# Side-chain recognition between a minibinder and a bacterial phosphatase

The target was a dual specificity protein phosphatase family protein from Betaproteobacteria.

Target sequence: MSLKTVIFMGRIEAEAEPARSDWAVISLSEWGSETAKLKDGWYAVLRQEFHDIDQEMPDEPYVLFSEDQAREMIRFVETVEANGIDGILVHCRAGISRSAAVAKWIAGRYDLPFPEGYSLYNKHVFRVLLSAENL

Starting binder: NPYAYTEEFIKDVYKRAIEHVAYDFKERGLIEMSDEEIEELRDEMVAAVVDKKKTFEDVLDFLKEQLGDEDLARRFLRKLRIILGKSQ

Backbone model:
């Protein structure tokens, strides 16, 4: 088996998604927010907390996606791919920016489909993943 | 491209982005709005920006009135710009 699909969506949709034992989930939340209540039965779940920002915002309590988080995420994806999972579901709260950036990176890494012309992905998240994978 | 820029897609994206920022502010205790009031704010902002083609500067006065605070309104729009990929 080889990784065939990556998709991204919002939290509400991800919580409703029937679990698949040959799919992994990357579940993105904000610091201090309640985590997504995913159904039981997914192959593996990685949970990370960071806000939907693209640069430091010192007057807000937002947490920017970090290199350490990127390394953890890359390791997770490589591990589940090596174990022959069929797909990866990525979600954040809105399903617009953070999860799209991660899905775009996975799609590029493994030559998978990604919505053509979709430009709303978080550029910082994508850039940090690209930078971290080369280390 | 079926994902590119239909009016329905753009409206859905704006609705979800506005809800995200509103609930972020509510969870942090910055605003006190019911779910119904957030839905009303969302629909008014989508109509202004998507249907009437207003800028975020044009919507600022509306947000100041709705949130009761100019600083909160500007912070709301700043976060919204980031989510929608309009940040400088």

All structures and effects on binding were predicted by a model, and none was measured.

## 1. Positions 20, 83 and 87

Changing binder histidine 20 to phenylalanine, isoleucine 83 to valine and serine 87 to isoleucine brought a large predicted loss against the starting design. His20 had rested on target Arg93 and Ala94, and Ile83 on target Asp52 and Ile96. The mutant could not be placed reliably, leaving the cause unresolved.

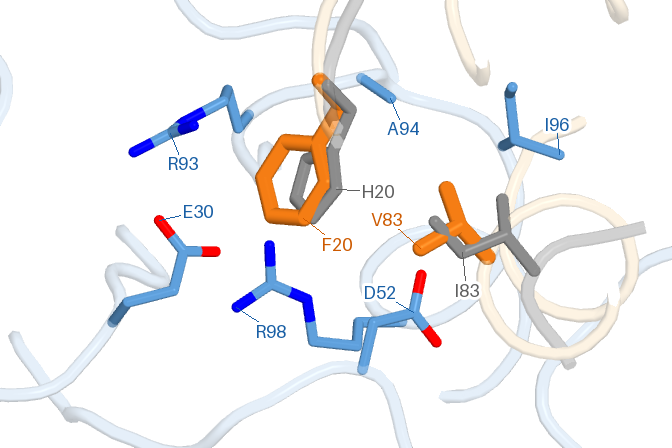
Phenylalanine 20 and valine 83 overlaid on the earlier pose near target Asp52, Arg93 and Ile96, with old side chains gray, new ones orange and target residues blue. Here and below, any dashes link polar atoms that lie close in one sampled model; only those that persist from model to model count as bonds in the text.

## 2. Positions 78, 83 and 87

Arginine 78 to lysine, isoleucine 83 to arginine and serine 87 to lysine together ranked far lower. Binder Arg78 had formed salt bridges with target Asp59 and Glu60. Lysine's shorter reach, or a charge replacing nonpolar Ile83, may have mattered, but no dependable pose emerged.

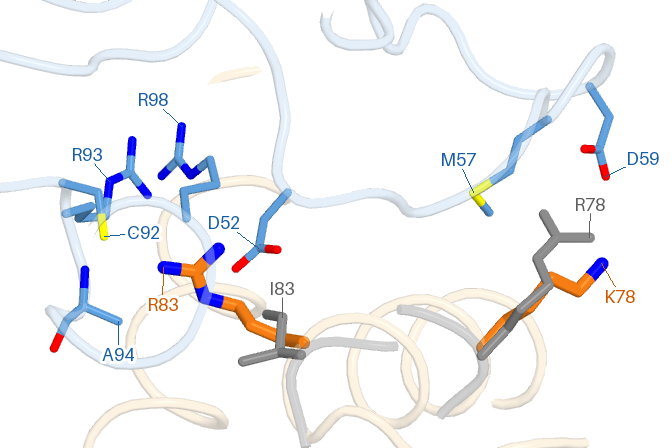
Lysine 78 and arginine 83 overlaid on the earlier pose near target Asp52, Met57 and Asp59.

## 3. Positions 28, 82 and 84

With arginine 28 changed to tyrosine, isoleucine 82 to methionine and leucine 84 to threonine, predicted affinity fell sharply. Binder Arg28 had engaged target Glu60, Pro61 and Tyr62, while Ile82 had lain against target Ile53 and Met57. The mutant's placement was too uncertain to assign blame.

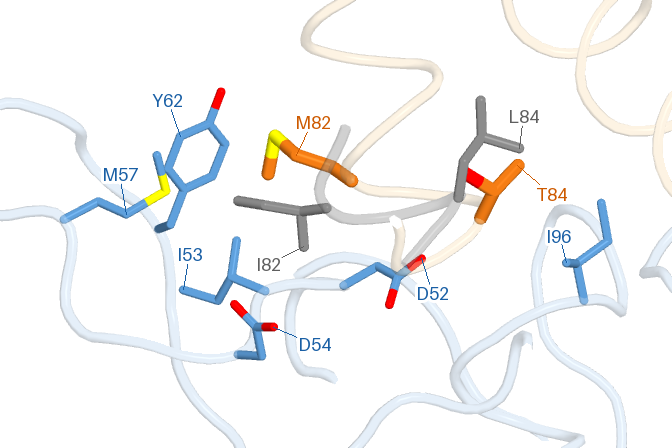
The changes to methionine 82 and threonine 84, with target Ile53, Met57 and Ile96.

## 4. Position 13

Valine 13 to isoleucine raised predicted affinity and became the running best. Both side chains packed against target Ile96 and Leu120, so the extra carbon probably filled this hydrophobic patch more snugly.

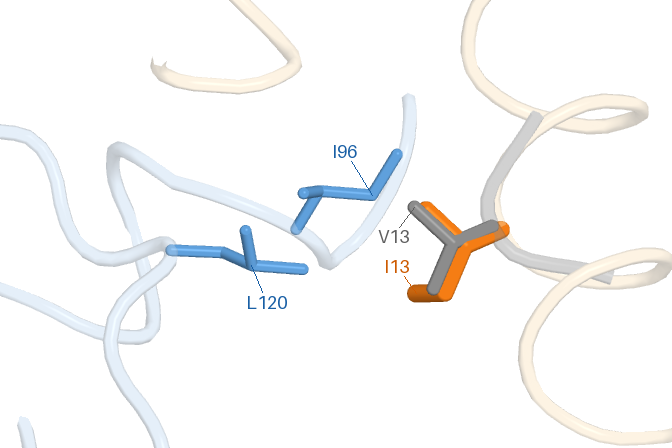
Valine 13 to isoleucine beside target Ile96 and Leu120.

## 5. Positions 20 and 69

Histidine 20 to aspartate, with aspartate 69 to serine, scored above the running best, and both were carried forward. Binder Asp20 kept the packing on target Arg93 and Ala94 and added a salt bridge to Arg93, which plausibly outweighed repulsion from target Glu30. Binder position 69 made no lasting contact, though its contribution was not tested separately.

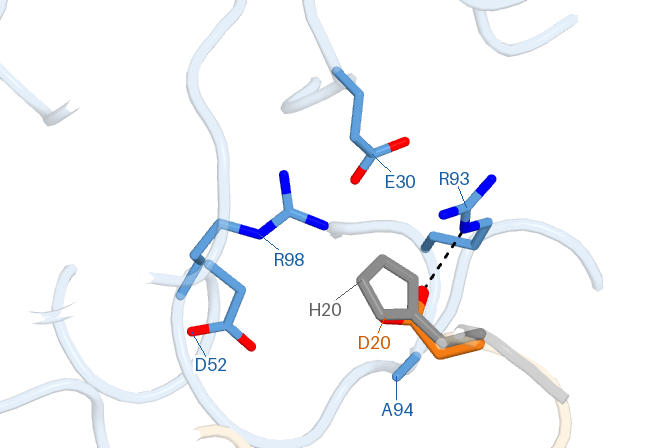
Histidine 20 to aspartate among target Glu30, Arg93 and Ala94.

## 6. Positions 24, 78 and 82

A large predicted loss followed aspartate 24 to serine, arginine 78 to glutamate and isoleucine 82 to valine. The binder adopted another pose, and these positions lost their hold on target Tyr62, Asp59, Met57 and Ile53. Charge reversal beside an acidic loop was a likely contributor, as was shortening the other side chains.

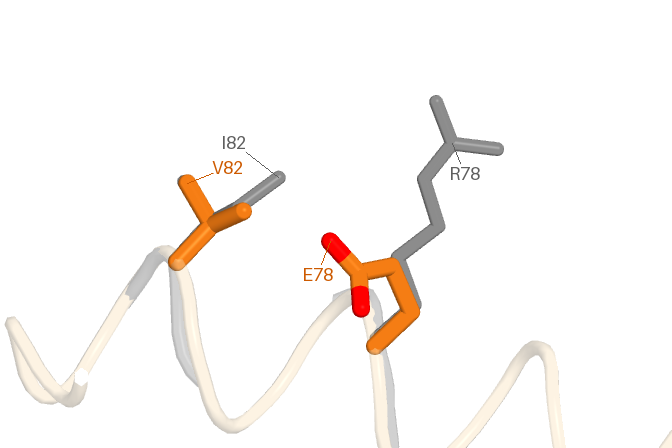
Glutamate 78 and valine 82, with the old binder overlaid on the new pose and no target residue near enough to draw.

## 7. Positions 25, 28 and 79

The mutant combining phenylalanine 25 to methionine, arginine 28 to histidine and lysine 79 to glutamate scored far below the running best. All three original residues had touched target Tyr62, Phe25 only faintly. No trustworthy pose remained, but removing positive charge from this acidic region may have hurt.

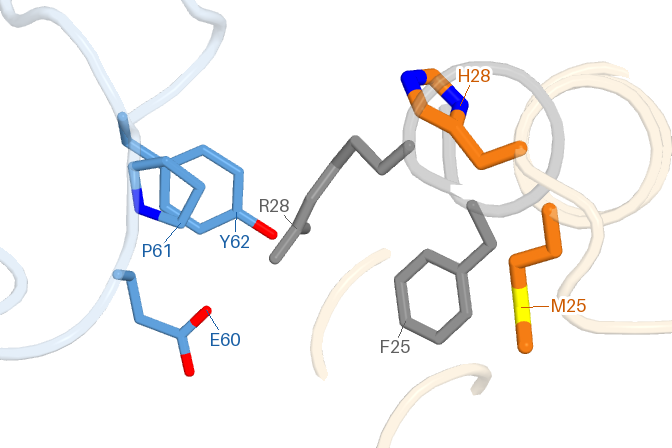
The changes to methionine 25 and histidine 28, with target Glu60, Pro61 and Tyr62.

## 8. Position 9

Phenylalanine 9 to tyrosine was expected to reduce affinity greatly. Either ring merely grazed target Tyr118, and elsewhere binder Asp24 stopped packing on target Tyr62. These contacts did not explain so large a cost for one hydroxyl group.

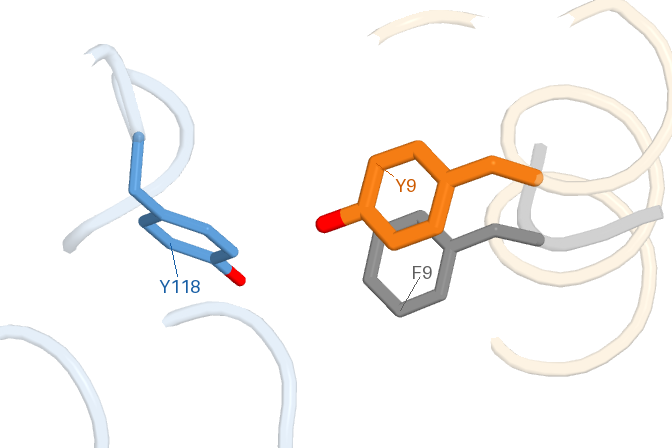
Phenylalanine 9 to tyrosine near target Tyr118.

## 9. Position 20

On changing aspartate 20 to glutamate, predicted affinity fell. The longer side chain traded the salt bridge with target Arg93 for one with Arg98, and lay near target Asp52 as well as Glu30. Binder Arg16 also rearranged its contacts, leaving target Ile96. The shorter acid apparently fitted this mixed-charge site better.

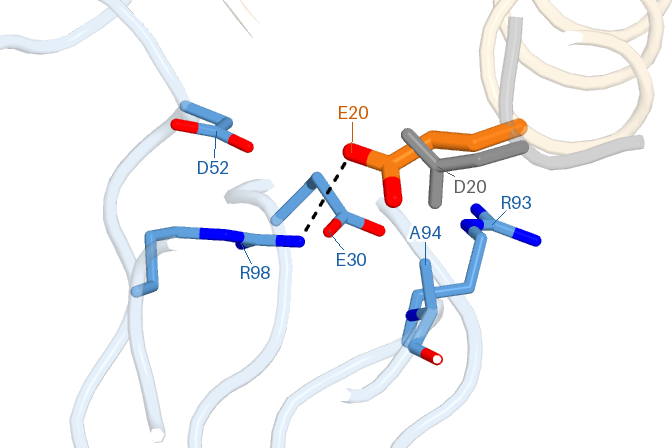
Aspartate 20 to glutamate among target Glu30, Asp52, Arg93 and Arg98.

## 10. Position 58

Aspartate 58 to glutamate ranked about level with the running best and was not kept. Neither residue, on the binder's third helix, made sustained contact with the target.

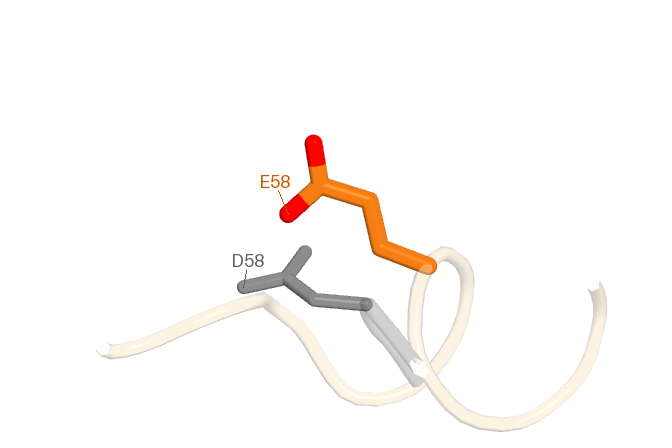
Aspartate 58 to glutamate, with no target residue within drawing range.

## 11. Positions 12, 19 and 86

Aspartate 12 to phenylalanine, glutamate 19 to alanine and lysine 86 to arginine gave a predicted gain and a new running best. None of the old residues had held the target steadily. Binder Arg86 now formed salt bridges with target Asp52 and Asp54, hydrogen-bonded to Ser97, packed on Leu120 and Asn122, and made a backbone hydrogen bond with Lys123.

Arginine's broad guanidinium group can serve several partners at once, making it the likeliest contributor, although it was not isolated. Binder Phe12 only brushed target Ile96, and Ala19 stayed clear.

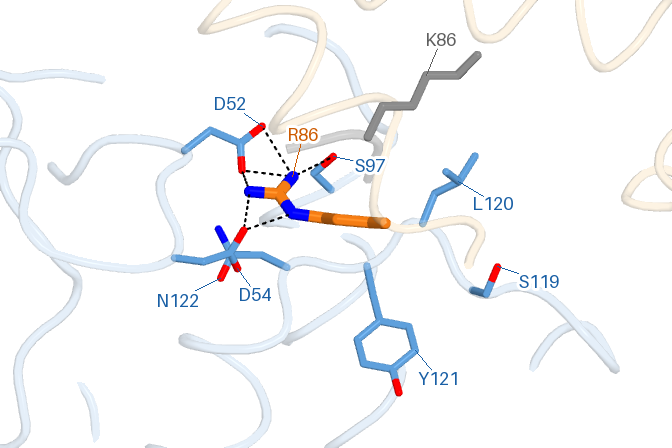
Lysine 86 to arginine near target Asp52, Asp54, Ser97 and Leu120, with the old binder overlaid on the new pose.

## 12. Position 28

Arginine 28 to tyrosine, this time alone, ranked far lower. The ring retained none of arginine's contacts with target Glu60, Pro61 and Tyr62. Binder Asp24 also lost its hydrogen bond to target Tyr62, and binder Arg78 its salt bridge to target Glu60. A bulky, rigid side chain seemed unable to settle against this loop.

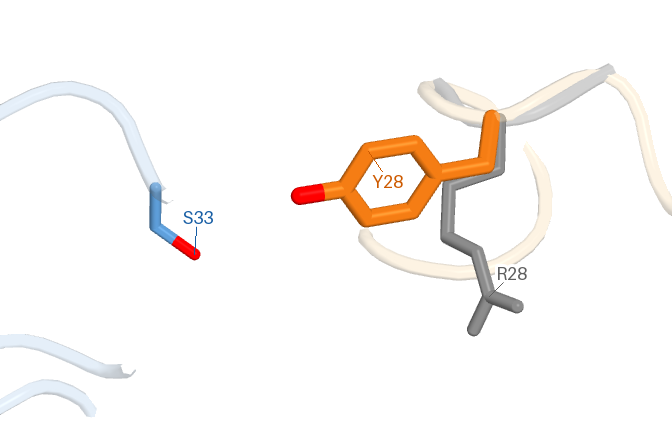
Arginine 28 to tyrosine near target Ser33, with the old binder overlaid on the new pose.

## 13. Positions 13, 82 and 86

Predicted affinity dropped steeply with isoleucine 13 to methionine, isoleucine 82 to phenylalanine and arginine 86 to tyrosine. The model found no convincing arrangement. Tyrosine could not reproduce the salt bridges to target Asp52 and Asp54, though reshaping the two hydrophobic contacts may also have counted.

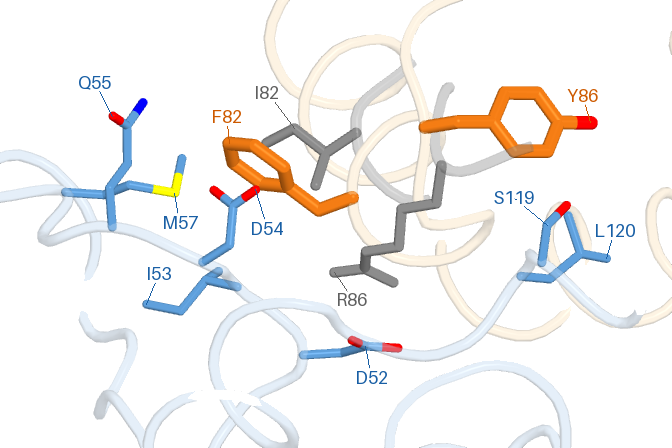
The changes to phenylalanine 82 and tyrosine 86, with target Asp52, Asp54 and Met57.

## 14. Positions 20 and 86

Reverting aspartate 20 to histidine and arginine 86 to lysine produced a large predicted loss, with no reliable pose. These positions had supplied salt bridges to target Arg93, Asp52 and Asp54. The result suggested that one or both mattered, and that the retained Phe12 and Ala19 of the binder could not compensate.

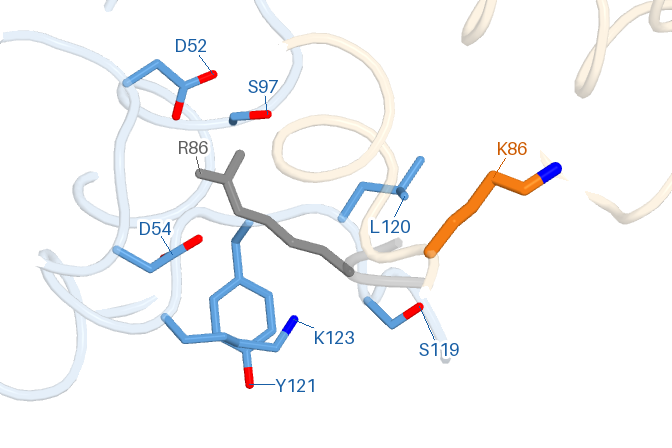
Arginine 86 to lysine overlaid on the earlier pose near target Asp52, Asp54 and Ser97.

## 15. Position 27

Glutamate 27 to lysine scored far below the running best. Lysine kept the hydrogen bond to target Ser33 but gave up the salt bridge to target Arg93. As at binder position 20, pairing with that arginine appeared to be worth more than escaping repulsion from target Glu30.

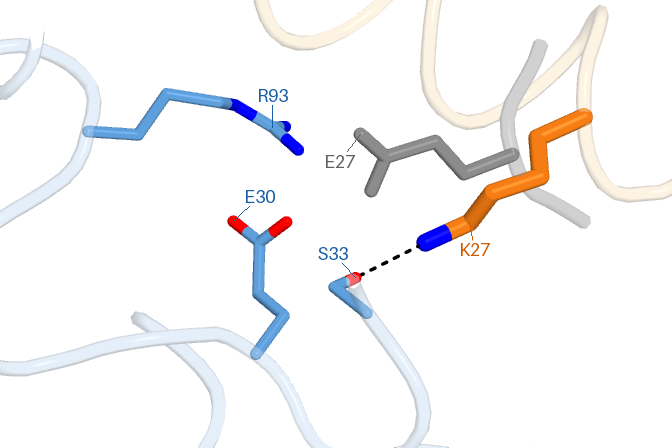
Glutamate 27 to lysine beside target Glu30, Ser33 and Arg93.

## 16. Positions 12 and 28

Phenylalanine 12 to tyrosine, with arginine 28 to methionine, left predicted affinity about unchanged, and neither was adopted. Binder Tyr12 still skimmed target Ile96. Binder Met28 lost arginine's polar contacts but, unlike tyrosine, stayed packed on target Pro61 and Tyr62. Flexible packing may thus have mattered more here than charge, although binder Asp24 may have compensated with a new salt bridge to target Arg93.

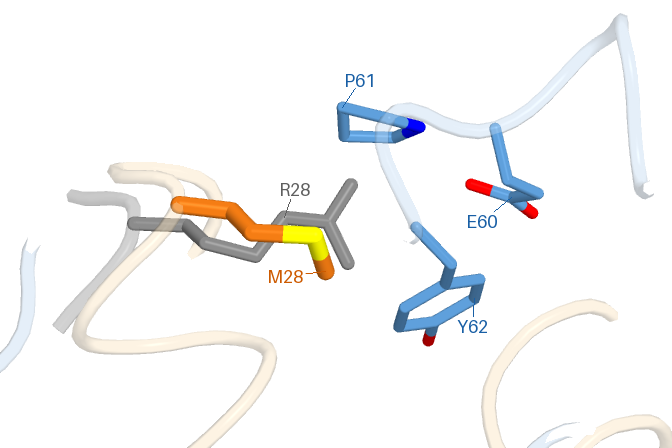
Arginine 28 to methionine beside target Glu60, Pro61 and Tyr62.

## 17. Positions 7, 81 and 82

Glutamate 7 to proline, arginine 81 to lysine and isoleucine 82 to methionine scored on a par with the running best, which stood. Binder positions 7 and 81 had no persistent target partners. Binder Met82 reached target Ile53 as well as Met57, with no evident net benefit.

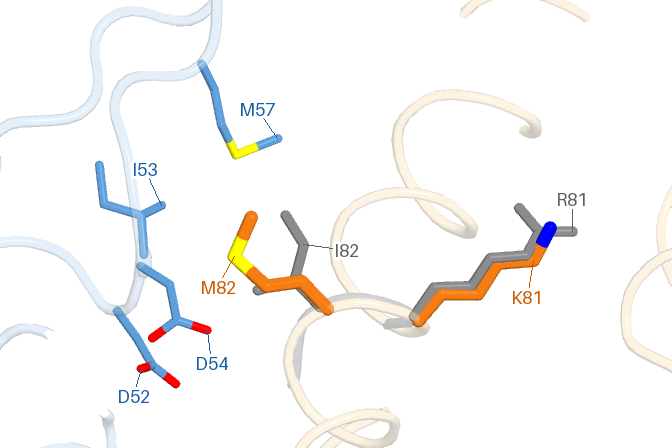
The changes to lysine 81 and methionine 82, with target Ile53 and Met57.

## The final design and the target's preferences

The best design was mutant 11, which ranked far higher than the start and had a confidently predicted interface. It carried Phe12, Ile13, Ala19, Asp20, Ser69 and Arg86.

Final binder: NPYAYTEEFIKFIYKRAIADVAYDFKERGLIEMSDEEIEELRDEMVAAVVDKKKTFEDVLDFLKEQLGSEDLARRFLRKLRIILGRSQ

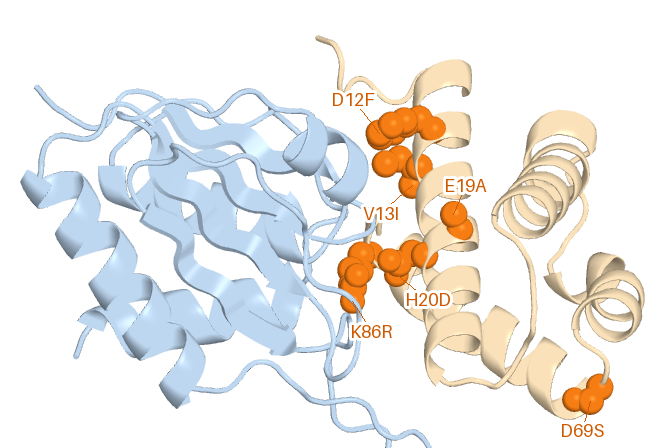
The final complex, with the target pale blue, the binder pale orange and side chains differing from the start as orange spheres.

The predictions favored a binder that gripped through its first and fourth helices. On the first, they preferred isoleucine at 13 against target Ile96 and Leu120, and Asp20 and Glu27 paired with target Arg93. Position 28 suited a long, flexible side chain lying on target Pro61 and Tyr62. Binder Arg16 and Asp24 added hydrogen bonds to target Ala94 and Tyr62, respectively.

On the fourth helix, the favored design met the target's acids with arginines: Arg75 and Arg78 at the loop bearing target Asp59 and Glu60, and Arg86 at target Asp52 and Asp54. Binder Lys79 lay on target Tyr62, and isoleucine or methionine at 82 covered target Met57.

The clearest changes to avoid were tyrosine at binder positions 9 or 28, lysine at 27 and, less severely, glutamate at 20. Acids at 78 or 79 and replacements for Ile83 were also disfavored, but only in combination with other changes.